The starting design was a 69-residue minibinder modelled against a DUF4827 domain-containing protein from Prevotellaceae. All complexes described here were computed, and the effects on binding were inferred from those models, not measured.

Target sequence: MKKLLFSLFLLAGALLWQSCSKYETYADQVETERNAINNYITKQKIKVISESDFKANDFKTDTASNEYVLFESSGVYMQIVRKGSGSKIEQGKTMDILCRFSERNLLTDSIELSSFHPRFVAWVDKMGVTNTSGTFTASFNGNNGLMYRARQRTNGTSVPSGWLTPFTYILLDRLSSSKDAGARVRLIVPHDRGHGAAIKSVTPYFYELELSKAK

Starting design: MKKITRRTIKINYKDDELGEPIELEVEIFEDDNGIQYVKITTPDGAIAYFPFSDASKELQEEIRKALNE

Here is the predicted structure of the unmutated complex.
Amino acid sequence: MKKLLFSLFLLAGALLWQSCSKYETYADQVETERNAINNYITKQKIKVISESDFKANDFKTDTASNEYVLFESSGVYMQIVRKGSGSKIEQGKTMDILCRFSERNLLTDSIELSSFHPRFVAWVDKMGVTNTSGTFTASFNGNNGLMYRARQRTNGTSVPSGWLTPFTYILLDRLSSSKDAGARVRLIVPHDRGHGAAIKSVTPYFYELELSKAK
Amino acid sequence: MKKITRRTIKINYKDDELGEPIELEVEIFEDDNGIQYVKITTPDGAIAYFPFSDASKELQEEIRKALNE
């Protein structure tokens, strides 16, 4: 009798321990994400401006004061480092866009992927970006990109929706040896605007993107 | 010092973690100060232009192999 009750107590303790280890709620993860984003904003001395201030400032973010506009509906923060040259994606049209990026995990404060890194500089992502009445959608349509190859098993051809935020504001052109800089933006992207793994793990990412028109 | 005008080669550049190699068109230049530069062009038309010394060790080796160096 005592051995059976002792075994049941140990079994009940193990079950409770397993239950406790699984009781991180989505709300807890979102709060952790919010704290990580706020900590990054503080550390980097980011000045957050509203969408109305961004519009009043002729759609510019002052890099000298490290300004980022917050888009309230998405939770994305954006800084335009270089607006670029060339053209916007016209309404009803799809443009093939080349993207170099770096991806910093804001929970661990570490870069996970970067096609700016000398090892990966050849693996540039290509995405078809479509403008439908000012709403942008995209998919990866090349097999040579770092994001595509590194995350294809969990993300497929899906482009992180937060990456589409700049296309209203930037200009896109083809690069050449004499024009080797595209549009450049910095983004803080909450998990629900990230890639599939970010959504599942409730992970916010900091991105730097360089964007140009494909040939 | 002699200026190297341009050499254009094709290489297959591989990263063991990223799967299949990518074919690159590589052009090699030398500026007036003797610094060697590399322009890579990807199949999708992406371009990178940088000093040869900034290339990864793996990329430098593939370029040297293609030049018989």
């Amino acid at each position: 009798m005592k051995k059976l009750l002792f075994s049941l107590f140990l079994l009940a303790g193990a079950l409770l321990w397993q239950s406790c280890s699984k009781y991180e709620t989505y709300a807890d993860q979102v709060e952790t994400e919010r704290n990580a984003i706020n900590n990054y904003i503080t550390k980097q001395k980011i000045k957050v401006i509203s969408e109305s201030d961004f519009k009043a400032n002729d759609f510019k973010t002052d890099t000298a004061s490290n300004e980022y506009v917050l888009f309230e509906s998405s939770g994305v923060y954006m800084q335009i480092v270089r607006k670029g040259s060339g053209s916007k994606i016209e309404q009803g049209k799809t443009m093939d866009i080349l993207c170099r990026f770096s991806e910093r995990n804001l929970l661990t404060d570490s870069i996970e992927l970067s096609s700016f890194h000398p090892r990966f500089v050849a693996w540039v992502d290509k995405m078809g970006v479509t403008n439908t009445s000012g709403t942008f959608t995209a998919s990866f349509n090349g097999n040579n990109g770092l994001m595509y190859r590194a995350r294809q098993r969990t993300n497929g051809t899906s482009v992180p929706s937060g990456w589409l935020t700049p296309f209203t504001y930037i200009l896109l052109d083809r690069l050449s040896s004499s024009k080797d800089a595209g549009a450049r933006v910095r983004l803080i992207v909450p998990h629900d605007r990230g890639h599939g793994a970010a959504i599942k793990s409730v992970t916010p990412y900091f991105y730097e993107l360089e964007l140009s028109k494909a040939k | 010092m002699k200026k190297i005008t341009r050499r254009t080669i094709k290489i297959n550049y591989k990263d063991d973690e990223l799967g299949e190699p990518i074919e690159l068109e590589v052009e090699i230049f030398e500026d007036d100060n003797g610094i060697q530069y590399v322009k890579i062009t990807t199949p999708d038309g992406a371009i990178a232009y940088f000093p040869f010394s900034d290339a990864s060790k793996e990329l430098q080796e593939e370029i040297r192999k293609a030049l018989n160096e």

The binder laid its strands against a target loop containing V121, A122, W123 and V124. On the binder's fourth strand, A46 met target V124, A48 and F50 met V121, and I47 reached L175 and S176. Binder Y13, L24 and T42 gathered around target A122, while I22 rested on W123 and N144. The binder loop after the first strand placed L18 among target F120, W123, L146 and R149, and paired D15 and E17 with target R119 in salt bridges. Elsewhere, binder D44 formed a salt bridge with target K126, and binder K39 hydrogen-bonded to target S177.

The first variant, I22H/G45Q, was expected to be a much weaker binder than the starting design. Binder I22, on the second strand, had given target W123 and N144 a nonpolar surface to rest on, and G45, on the fourth, had only grazed target L98 and K215. The variant could not be placed reliably on the target. Histidine's polarity or a new side chain in place of glycine could have been responsible, but the two were not separated.

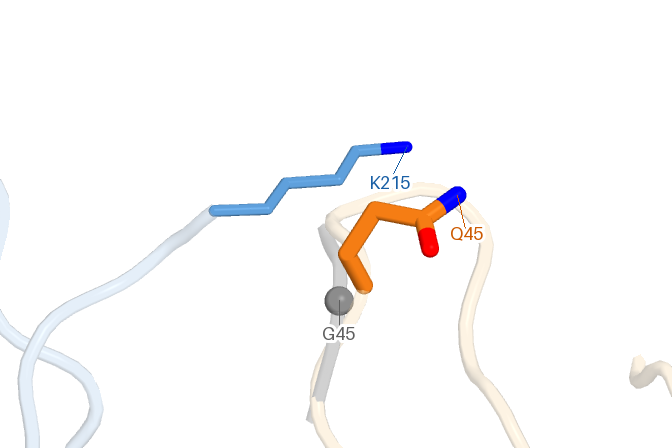
G45Q near target K215, with the variant laid onto the earlier design's pose; in the close-ups the old side chain is gray, the new one orange and target residues blue. Only one of the repeated predictions is pictured each time, with dashes for its possible hydrogen bonds; some don't hold up in repeat predictions, and the text doesn't count them.

With D44T, predicted binding was far weaker. The binder's loop aspartate had lain against target K126 and paired with its positive charge, whereas the threonine variant had no dependable pose. Threonine is neutral and branches close to the backbone, so it probably gave up the salt bridge and may also have disturbed the turn.

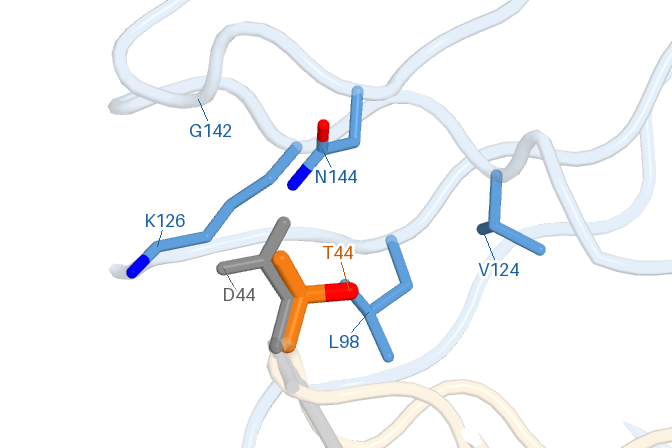
D44T with target L98, V124, K126, G142 and N144.

D44M/G45W also ranked far lower, and no convincing complex emerged. Methionine removed the charge that had faced target K126, and tryptophan put a large ring where binder G45 had skimmed target L98 and K215. The result was consistent with a need for aspartate at binder position 44, though the tryptophan may have added trouble of its own.

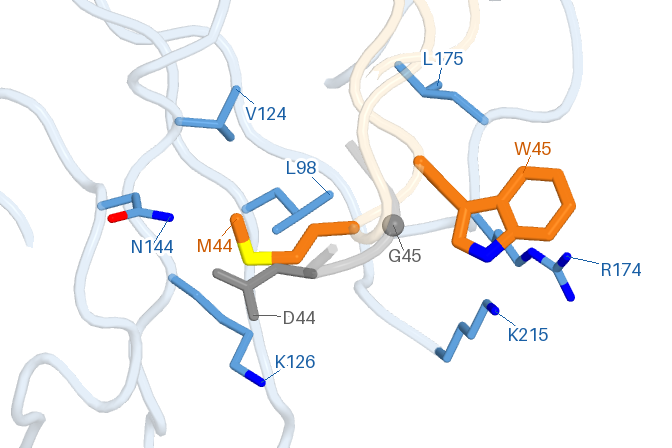
D44M/G45W with target L98, V124, K126, R174 and K215.

On the binder's third strand, T42Y was predicted to be strongly deleterious. Threonine had sat against target A122, but tyrosine lay against target W123, and the binder adopted a different pose. The ring was probably too large for the original arrangement.

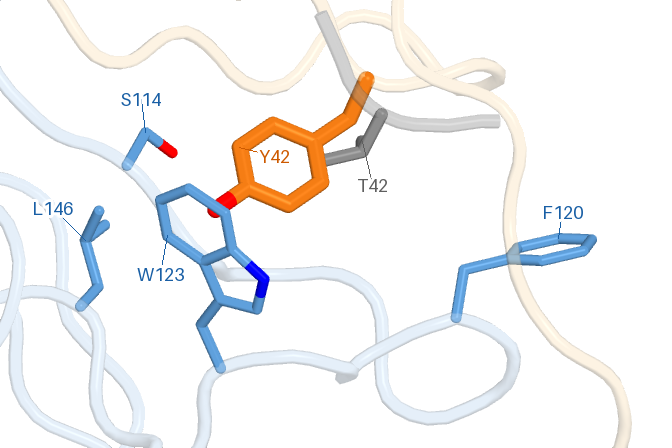
T42Y with target S114, F120, W123 and L146, the old binder laid onto the new pose.

The pair E20S/L24Q was expected to reduce affinity sharply. In the binder loop, E20 had made a backbone hydrogen bond to target R149, while serine only brushed W123 and R149. On the second strand, glutamine kept little of the contact that L24 had made with target A122. A polar amide is a poor partner for alanine's methyl group, but either replacement could have caused the decline.

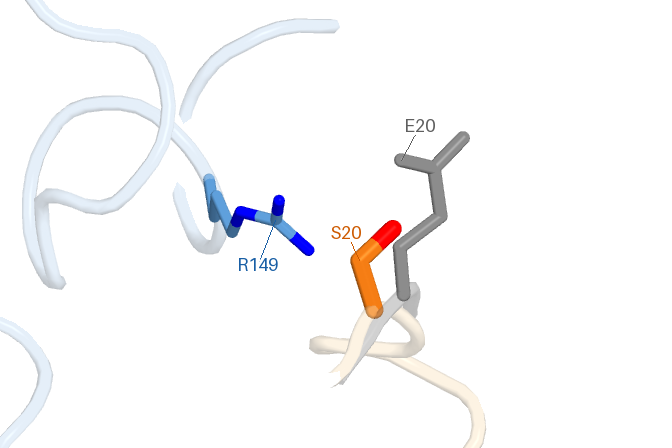
E20S beside target R149.

L18I was predicted to be neutral. Isoleucine in this binder loop still met target F120 and W123, although it lacked leucine's contacts with L146 and R149, including the backbone hydrogen bond. Binder I40 meanwhile gained contact with target V121. Covering the aromatic rings with an aliphatic side chain may have been enough. The starting design remained the best design so far.

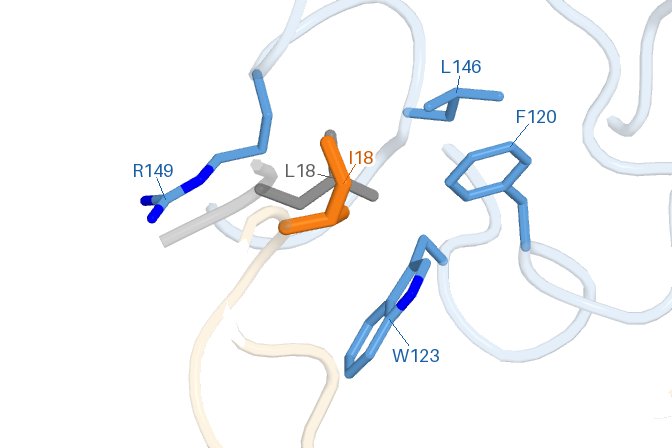
L18I with target F120, W123, L146 and R149.

Predicted binding was weaker with A46N, on the binder's fourth strand. Asparagine touched target V124 as alanine had, but brought a larger, polar group to that nonpolar side chain, a likely mismatch. Binder Y49 gained contact with target S178, while binder K39 lost its hydrogen bond to S177 and D44 no longer lay closely against K126.

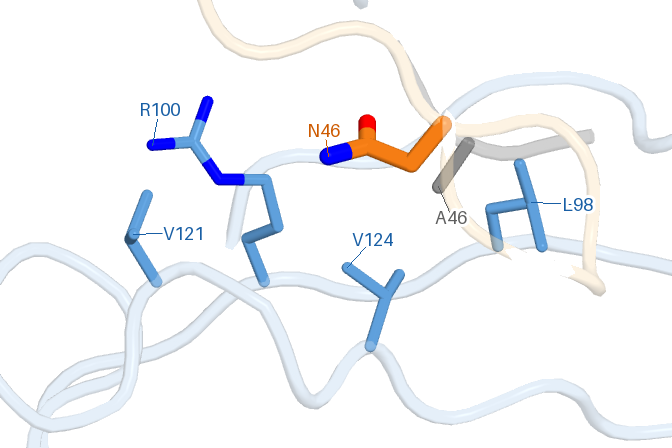
A46N with target L98, R100, V121 and V124.

L24M ranked lower as well. Both leucine and methionine rested on target A122 from the binder's second strand, so the contacts did not explain the difference. The branched leucine may simply have fitted better, at the interface or within the binder.

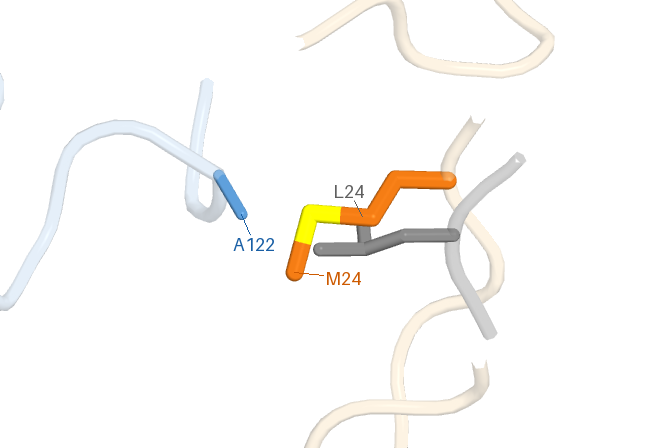
L24M beside target A122.

The A46E variant was expected to be a far weaker binder. Alanine had fitted against target V124, whereas glutamate left the complex without a reliable pose. Together with the asparagine result, this suggested that binder position 46 suited a small nonpolar residue, and that a longer, charged one was especially costly beside the valine.

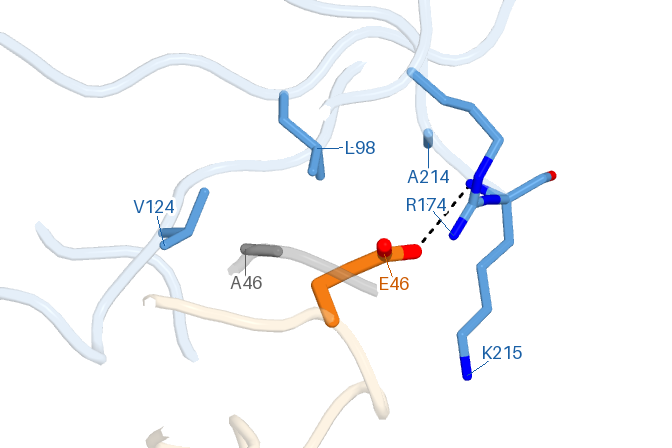
A46E with target L98, V124, R174, A214 and K215.

Further along that strand, A48Y was predicted to be highly deleterious. Binder A48 had contacted target V121, and with tyrosine there the binder could not be positioned with confidence. A broad, rigid ring has few ways to adapt to its surroundings and may not have fitted beside the target loop.

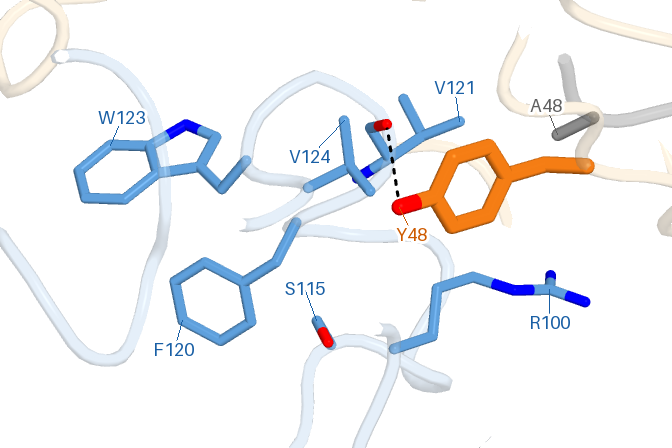
A48Y with target R100, S115, F120, V121, W123 and V124.

K14H/I47D left predicted binding about the same. Binder loop position 14 only grazed target W123 with either residue. On the fourth strand, aspartate gave up isoleucine's contacts with target L175 and S176 but made a backbone hydrogen bond to R100. Binder I40 gained contact with target V121, while the K39 bond to target S177 and the close fit of D44 against target K126 were lost. Gains and losses may have balanced, and the starting design stayed in place.

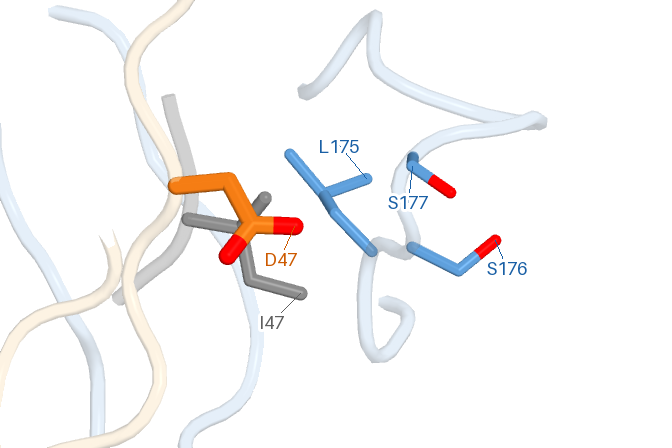
I47D with target L175, S176 and S177.

Two replacements on the third strand, I40F/T42I, were expected to reduce affinity. Binder I40 had made no consistent target contact, and phenylalanine reached target V121 and A122. Isoleucine at 42 kept threonine's contact with target A122 and added V124. The extra nonpolar contact did not account for a decline; crowding was possible, though it could not be assigned to either residue.

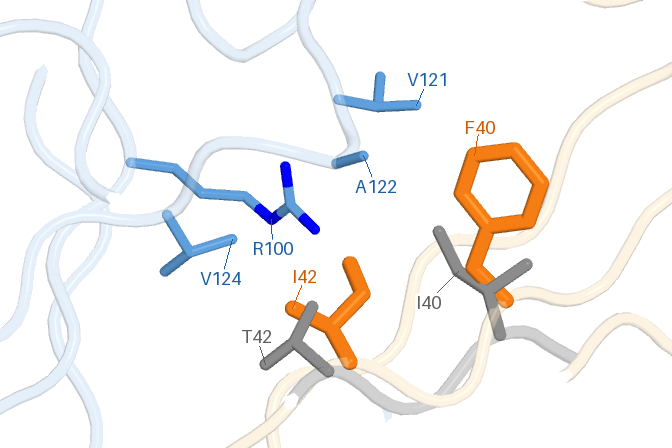
I40F/T42I with target R100, V121, A122 and V124.

K39N/E58D was expected to be a much stronger binder and became the best design so far. Asparagine on the third strand dropped the hydrogen bond from binder K39 to target S177 and made no lasting target contact. Position 58, in the binder's helix, had none before or after. The new contact was between binder Y49 and target S178, but it had also appeared with A46N, so it hardly explained so large a gain. Removing a long, charged lysine may have let the strands settle better, although neither replacement was tested alone. Both were carried forward.

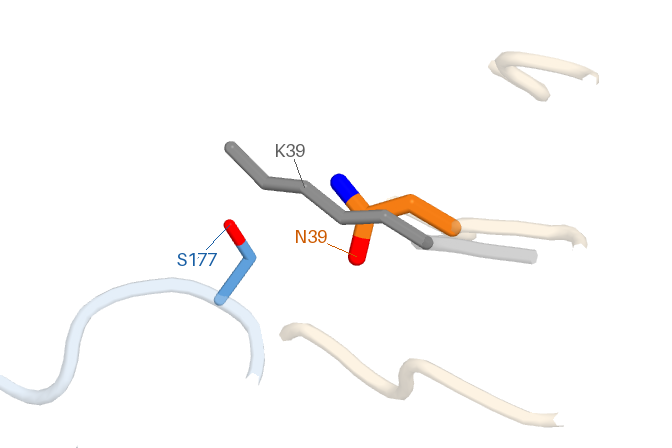
K39N beside target S177.

Added to that design, I40W ranked far lower. Binder I40 now touched target A122, and tryptophan reached both V121 and A122, but binder Y13 and T42 lost their own contacts with A122. The large ring seemed to gain its place at the expense of its neighbours. This agreed with I40F/T42I in suggesting little room for an aromatic residue here.

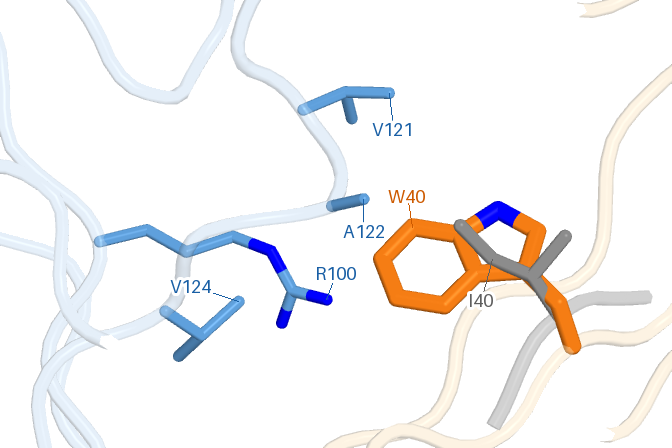
I40W with target R100, V121, A122 and V124.

A48M was expected to enhance affinity and was kept, giving a new best design so far. In the preceding model, binder A48 had only skimmed target R100 and V121. Methionine lay against both and extended to F116, H117 and P118. Its flexible, unbranched chain could presumably follow a surface that tyrosine's ring could not. The pose also shifted: binder E17 exchanged its salt bridge with target R119 for a backbone hydrogen bond to R149, and binder L18 left target F120 and L146 for A122 and N144.

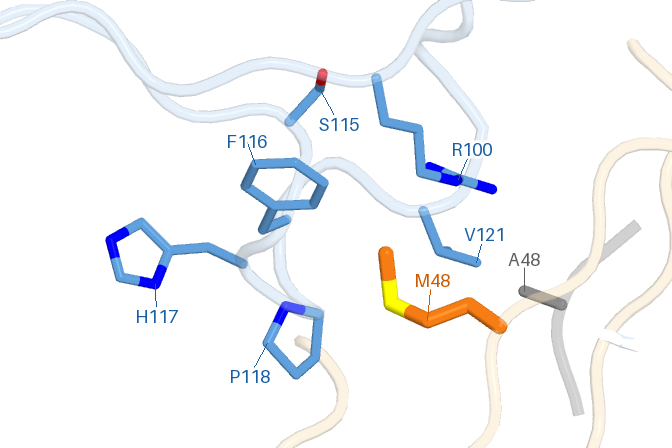
A48M with target R100, S115, F116, H117, P118 and V121.

G19P/I47M was predicted to be neutral and was not carried forward. In the binder loop, G19 had made backbone hydrogen bonds to target N143 and N144, whereas proline, which has no backbone NH, rested on R149. Methionine at 47 retained target L175 and S176, and added S177 and a backbone hydrogen bond to R100. Binder D15 gained a hydrogen bond to target W123, and binder N39 touched S178. Against this, binder Y13 left target A122, and binder E17 and E20 lost their backbone bonds to R149 and N144, so the changes may have cancelled.

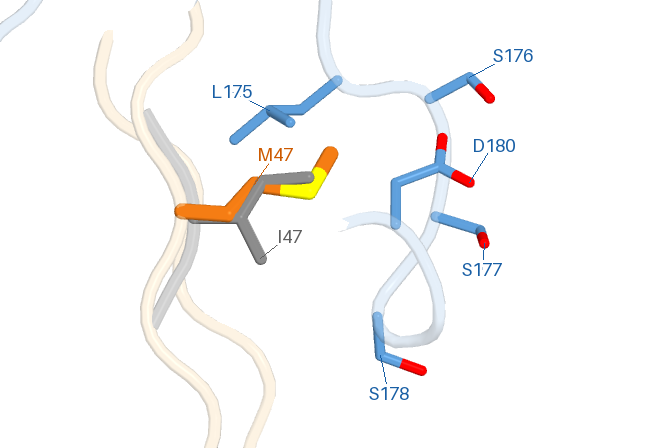
I47M with target L175, S176, S177, S178 and D180.

For I47R/D54P, predicted binding was weaker than for the best design so far. Arginine preserved the contacts of binder I47 with target L175 and S176 and added a hydrogen bond to the S176 backbone. Proline at binder loop position 54 met target P118, as aspartate had. The contacts offered no clear cause; the more positive charge or a stiffer loop might have contributed.

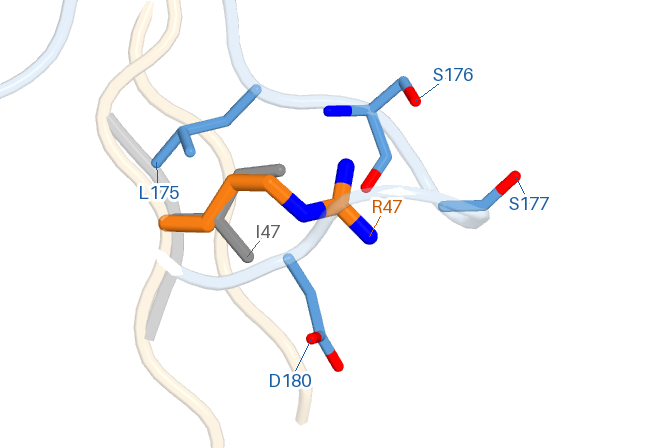
I47R with target L175, S176, S177 and D180.

N68A made no appreciable difference to predicted binding and was not kept. This loop position near the binder's C-terminus had no persistent target contact as either asparagine or alanine, which fitted the unchanged outcome.

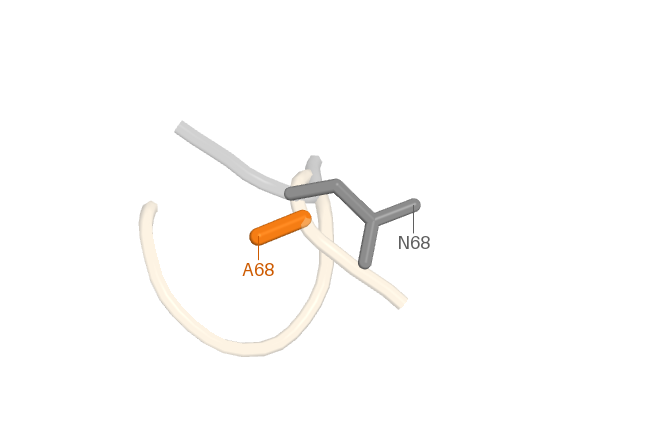
N68A, with no target residue close enough to be drawn.

The best design overall was K39N/A48M/E58D. It ranked far higher than the starting design, and its interface was predicted with confidence.

Final design: MKKITRRTIKINYKDDELGEPIELEVEIFEDDNGIQYVNITTPDGAIMYFPFSDASKDLQEEIRKALNE

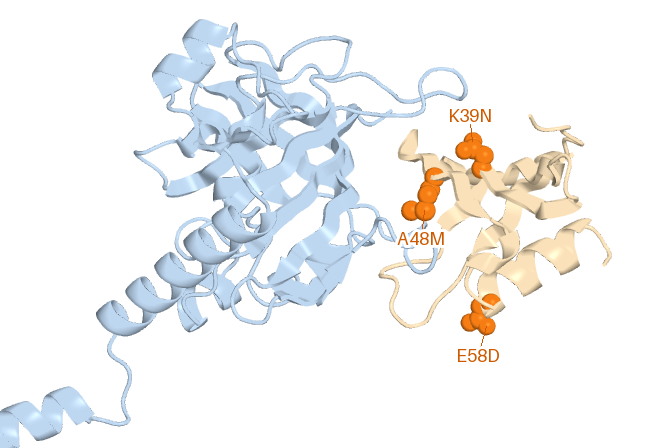
The whole final complex, with the target pale blue, the binder pale orange and the side chains that differ from the start as orange spheres.

Taken together, the predictions favored closely fitted nonpolar contact along the target loop from F116 to V124. Binder position 48 did best with flexible methionine, spanning target R100, F116, H117, P118 and V121, with binder F50 alongside on P118 and V121. Position 46 favored small, nonpolar alanine against target V124. Aspartate was preferred at binder 44, where it paired with target K126 and, in the final model, bonded backbone to backbone with K215. Binder Y13 and L18 covered target A122, with L18 also on W123, while the backbone of binder residues 17, 19 and 20 engaged target N143, N144 and R149.

The models also favored keeping N39 and D58 together, along with binder I40, T42 and L24. Isoleucine at 18 was tolerated in the starting pose, as were aspartate and methionine at 47 within paired replacements. They argued against aromatic rings at binder 40, 42 and 48, larger polar residues at 46, and loss of the charge at 44. Glycine remained the cautious choice at 45, although it was never replaced alone. Across this site, the predictions favored side chains that fitted without displacing their neighbours over those that merely added contact.